# A nanobody against a fly cap methyltransferase

The surface this nanobody covers consists of an exposed β-strand, a hydrophobic loop and a helix bearing valines and tyrosines. It belongs to the RrmJ-type methyltransferase domain of Drosophila melanogaster cap-specific mRNA (nucleoside-2'-O-)-methyltransferase 1. Every structure and outcome here is a prediction, with no affinity measurement behind it.

Target sequence: IFLNRAAVKMANIDSMCNFMFTNPRDPAGQTLVAPDELLYFTDMCAGPGGFSEYVLYRKSWEAKGFGFTLRGANDFKLEKFFAASPESFDTFYGVKEDGNIFDESNQDSLNEYIRMHTPQGVHFAMADGGFSVEGQKNIQEILSKQLYLCQFLTALKILRPNGSFVCKVFDLFTPFSVGLVYLMYKCFQQIAIIKPNSSRPANSERYLVCKYKR

Starting nanobody: EVQLVESGGGVVQPGGSLRLSCAASGFTFPPEYMYWYRQAAGIERELIASISIEGRTYYVDSVKGRFTISRDNSENTMYLQMNSLRAEDTGLYYCAALVIDRVTENLYLVRFYWGQGTLVTVSS

Numbering runs sequentially along each chain, without an antibody scheme, and residues are the binder's unless marked as the target's. Each trial alters the parent, meaning the best design so far.

## CDR3 beside the target's strand

N106 touches the target's M16 and hydrogen-bonds to its K195 and N197. What comes of swapping N to A at position 106?

The swap is predicted to strengthen binding, and this design becomes the parent. Alanine keeps only the backbone-to-backbone bond with target K195, so the contacts do not explain the gain.

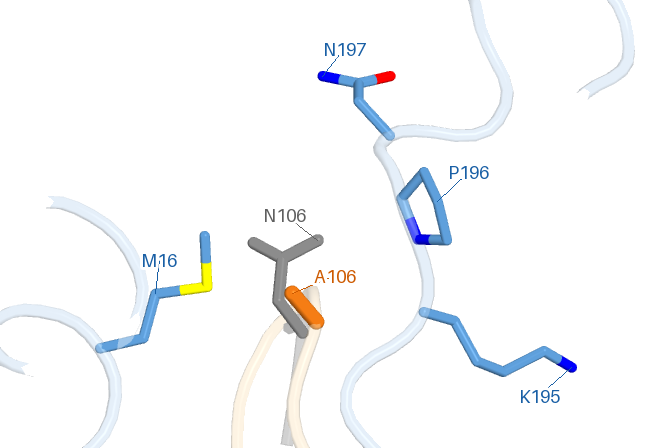
N to A at position 106 near target M16, K195 and N197, with the old side chain gray, the new one orange and target residues blue. Only one of the repeated predictions is pictured each time, with dashes for its possible hydrogen bonds; only those that persist from model to model count as bonds in the text.

Y108 pairs its backbone with target I193 and rests against target K195. How does Y to F at position 108 fare?

It is predicted to weaken binding, with some doubt, and the parent stays. The backbone bond survives, but the contact with target K195 goes, while a few form elsewhere. The hydroxyl may help seat the ring beside the lysine.

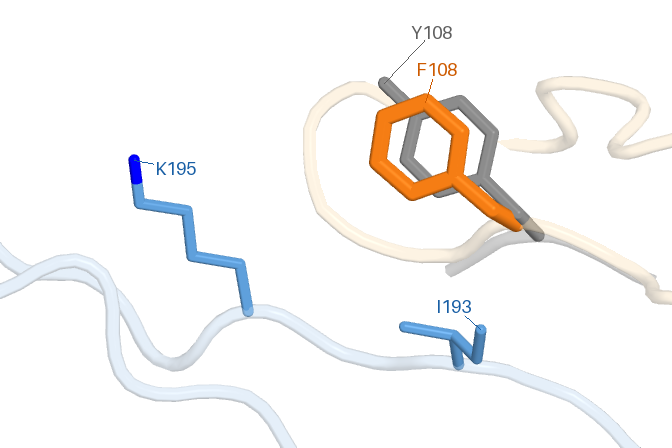
Y to F at position 108, with target I193 and K195.

L107 lies against target I194. What follows from L to W at position 107?

Predicted binding is about the same, so the swap is dropped. Tryptophan reaches the target's C17, M20, A192, V209 and K211 and hydrogen-bonds to its Q190, but A106 and Y108 lose their backbone bonds to the target. The added packing may come at the price of strand pairing.

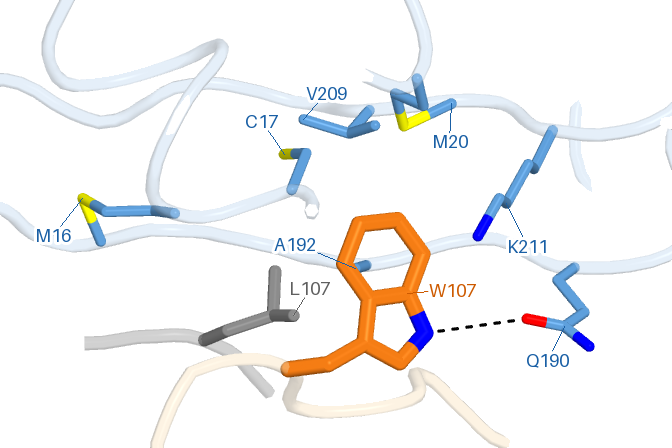
L to W at position 107, with target C17, M20, Q190, A192, V209 and K211.

V110 pairs with target I191 and covers target I191 to I193, while Y108 meets target I193 and K195. What if V to I at position 110 accompanies Y to F at position 108?

The pair leaves predicted binding level and is not kept. I110 makes valine's contacts, and F108 again lets go of target K195. Since F108 alone is probably unfavorable, isoleucine may compensate a little.

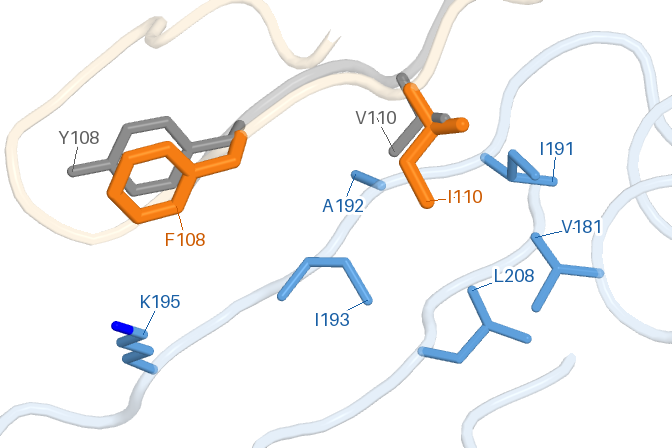
V to I at position 110 and Y to F at position 108, with target I191, A192, I193 and K195.

## CDR3 and the CDR1 patch

I100 grazes target I193, and A106 has a backbone bond to target K195. What do I to L at position 100 and A to N at position 106 do together?

They are predicted to strengthen binding greatly, and both carry forward. N106 regains a hydrogen bond to the backbone of target K195, F112 reaches target V178, and L100 only brushes target I193 and K195. Because this design differs from the start by L100 alone, leucine is the likely source of the gain, though its light contacts do not show why.

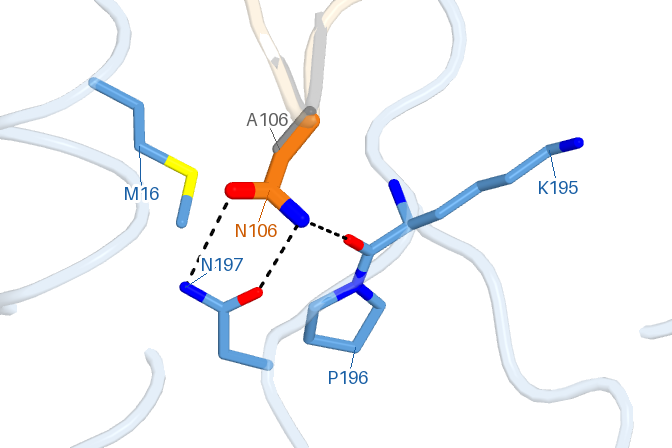
A to N at position 106, with target M16, K195 and N197.

Y35 sits on target V178, and V110 lies along the target's strand at I191. How does the design respond to Y to K at position 35 with V to S at position 110?

These swaps are predicted to weaken binding greatly, and the parent stands. No reliable pose emerges, so new contacts cannot be read. Putting a charge and a small polar group against hydrophobic surface is a plausible cause, but neither swap can be singled out.

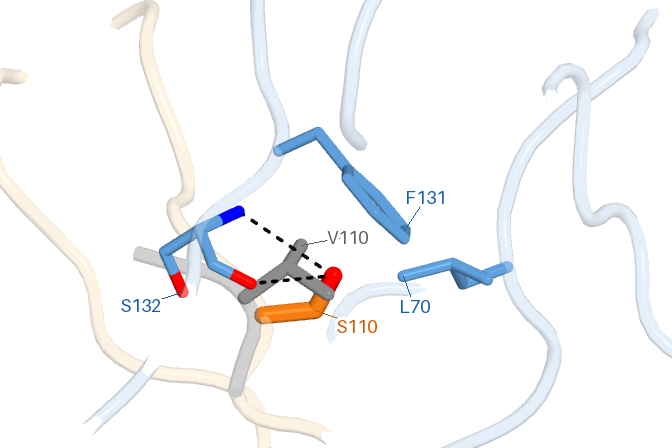
V to S at position 110, with the parent overlaid on the variant's pose and target L70, F131 and S132 drawn.

Y33 covers target L172 and F173, L109 skims target I191 and A192, and R111 just reaches target Y185. What results from Y to V at position 33, L to N at position 109 and R to Y at position 111?

The trio is predicted to strengthen binding slightly, giving a new parent. V33 and Y111 keep their predecessors' contacts, while N109 touches and hydrogen-bonds to target Q190. That pairing of amides may help, although the three swaps are not separated.

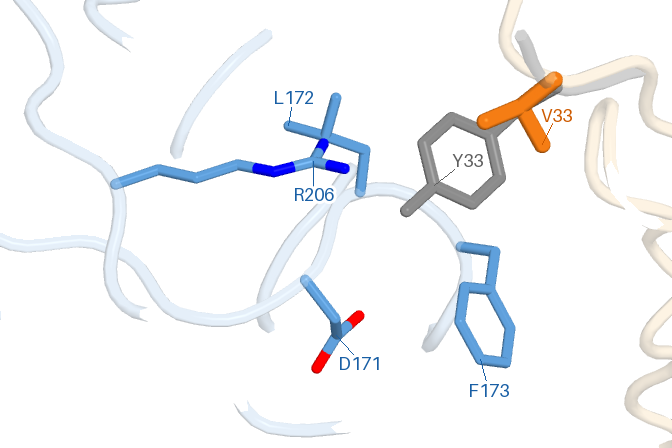
Y to V at position 33, with target D171, L172, F173 and R206.

## Along the CDR3 loop

V103 has no lasting contact with the target. Does V to E at position 103 matter?

The prediction is that it probably weakens binding, so valine stays. Glutamate only grazes target Q190, while Y58 loses target F173 and N106 gains a bond to target N197. These small shifts offer no clear explanation.

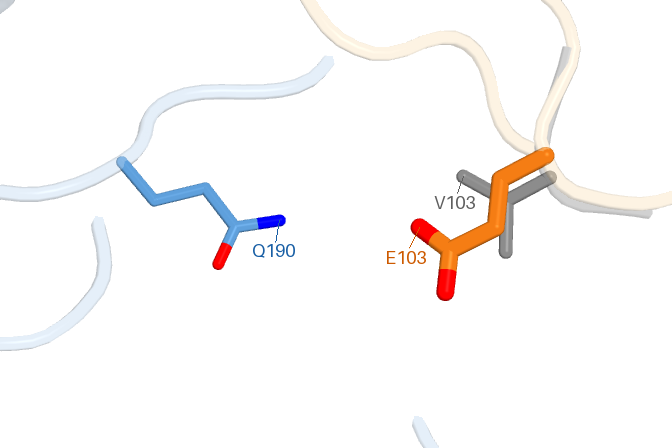
V to E at position 103, with target Q190.

L107 lightly touches target M16, C17 and A192 to I194, V110 pairs with target I191, and Y111 brushes target Y185. What about L to I at position 107, V to I at position 110 and Y to R at position 111?

Predicted binding hardly moves, and the parent is retained. I107 settles on target M16, and the other two positions keep their contacts. Elsewhere, S52 gains target F173, V33 loses target L172, and E32 loses a salt bridge to target K195. Position 110 again seems to tolerate either β-branched hydrophobic residue.

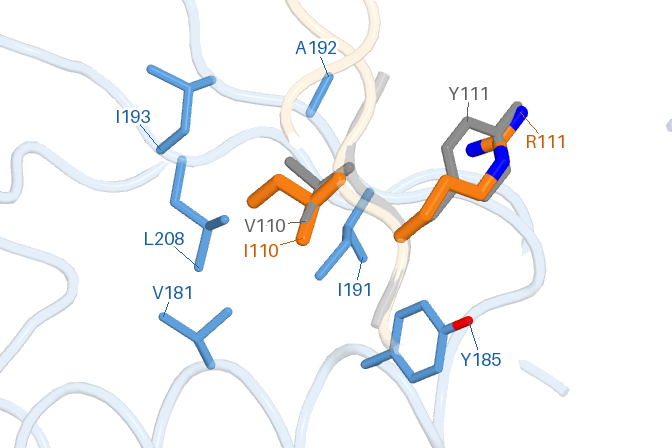
V to I at position 110 and Y to R at position 111, with target V181, Y185, I191 and I193.

## Around the target's loops

E32 forms salt bridges with target K195 and R206, V33 contacts target L172 and F173, and L100 skims target I193 and K195. Where do E to D at position 32, V to Y at position 33 and L to F at position 100 lead?

Binding is predicted to stay much the same, and none is kept. The shorter D32 loses both bridges, Y33 keeps valine's partners, and F100 presses against target L172 and I193. Extra packing may balance the lost charge pairs.

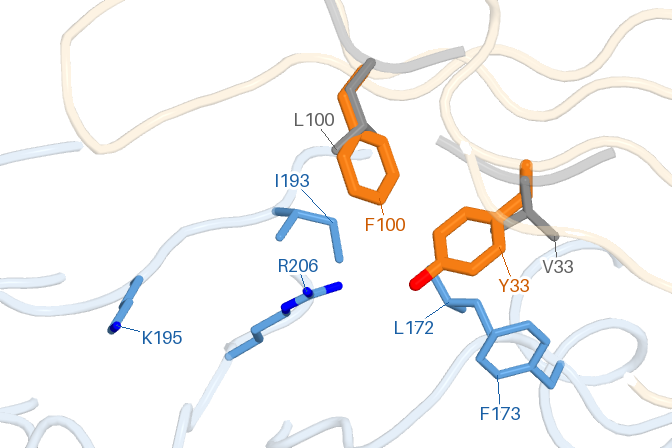
V to Y at position 33 and L to F at position 100, with target L172, F173, I193 and K195.

Y108 still pairs with target I193 and leans on target K195. What is the effect of Y to D at position 108?

Aspartate is predicted to weaken binding sharply, so tyrosine remains. The backbone bond persists, but the pose shifts: target K195 loses both this packing and its bridge to E32, and V33 leaves target L172 and F173. An acid beside a lysine looks attractive, yet a ring along the lysine's hydrocarbon stem appears to matter more.

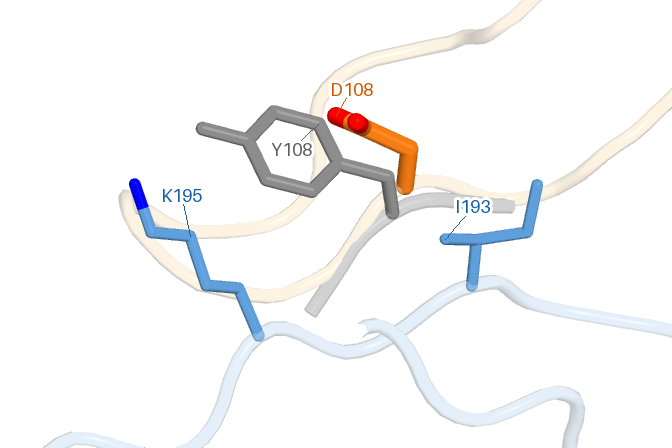
Y to D at position 108, with target I193 and K195.

L107 makes glancing contacts with target M16, C17 and A192 to I194. How does L to I at position 107 do alone?

This swap is tentatively predicted to weaken binding and is set aside. I107 meets target M16 and S52 gains target F173, but E32 loses target K195 and V33 loses target F173. Branching near the backbone may nudge the binder, a cost perhaps masked by the accompanying swaps earlier.

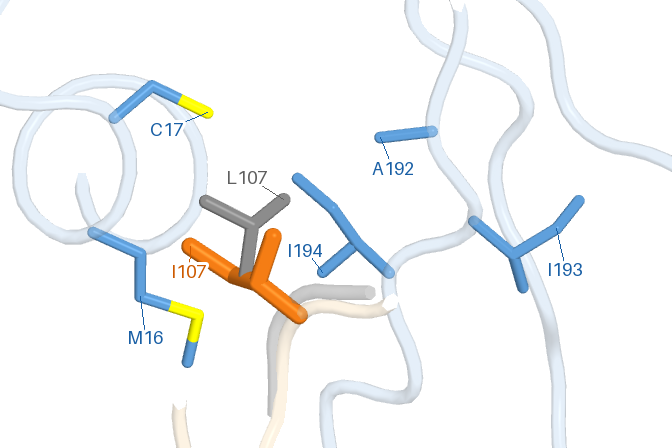
L to I at position 107, with target M16, C17 and A192 to I194.

V33 rests on target L172 and F173, and N109 hydrogen-bonds to target Q190. What happens with V to Y at position 33 and N to P at position 109?

Together they are predicted to weaken binding, leaving the parent in place. Y33 touches target F173 and bonds to its backbone, but P109 loses target Q190 and E32 loses both salt bridges. Tyrosine is tolerated at position 33 in other designs and proline suits strands poorly, so proline is the likelier cause, though it is not tested alone.

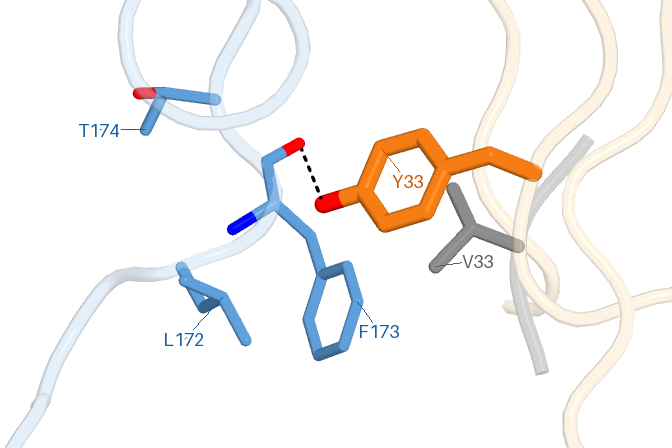
V to Y at position 33, with target L172, F173 and T174.

V99 makes no consistent contact with the target. What does V to T at position 99 bring?

Threonine is predicted to strengthen binding slightly and is kept. It has no consistent target contact either, but neighboring L100 now sits against target I193, so the effect may be indirect.

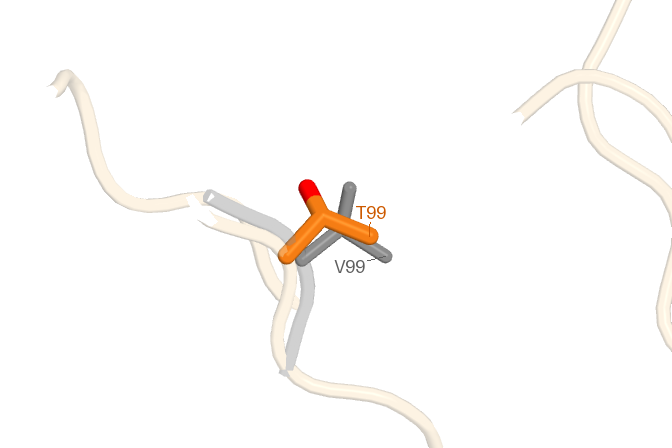
V to T at position 99, with no target residue near enough to draw.

## What this surface asks of a binder

The best design carries V33, T99, L100, N109 and Y111 as its changes, and is predicted to bind far more strongly than the start.

Final nanobody: EVQLVESGGGVVQPGGSLRLSCAASGFTFPPEVMYWYRQAAGIERELIASISIEGRTYYVDSVKGRFTISRDNSENTMYLQMNSLRAEDTGLYYCAALTLDRVTENLYNVYFYWGQGTLVTVSS

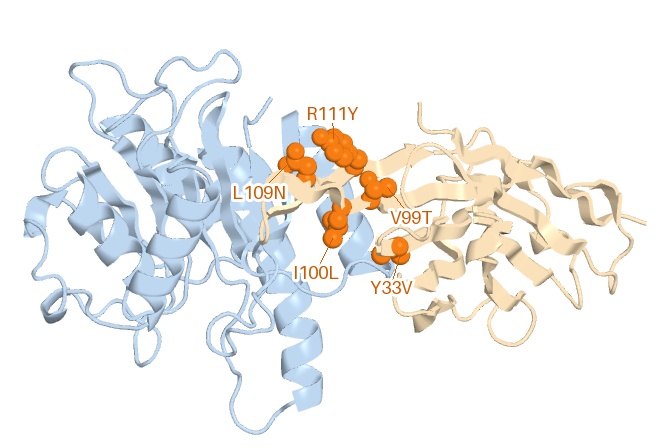
The final complex, with the target pale blue, the binder pale orange and side chains that differ from the start as orange spheres.

The predictions favor a CDR3 that pairs its backbone with the target, joining N106, Y108 and V110 to target K195, I193 and I191 respectively. They prefer tyrosine at position 108, valine or isoleucine at 110, leucine over isoleucine at 100 and probably at 107, and perhaps a polar partner for target Q190 at 109.

Around that strand, V33, Y35, L47 and Y58 cover the target's hydrophobic patch from L172 to V178, and E32 is long enough to reach target K195. The aromatic F112 and W114 lie on the target's helix around Y182, though no trial varies them.

The predictions disfavor aspartate at position 108 and, with less certainty about individual blame, proline at 109, lysine at 35 and serine at 110. Extra bulk at 107 brings no predicted gain when backbone pairing is lost with it.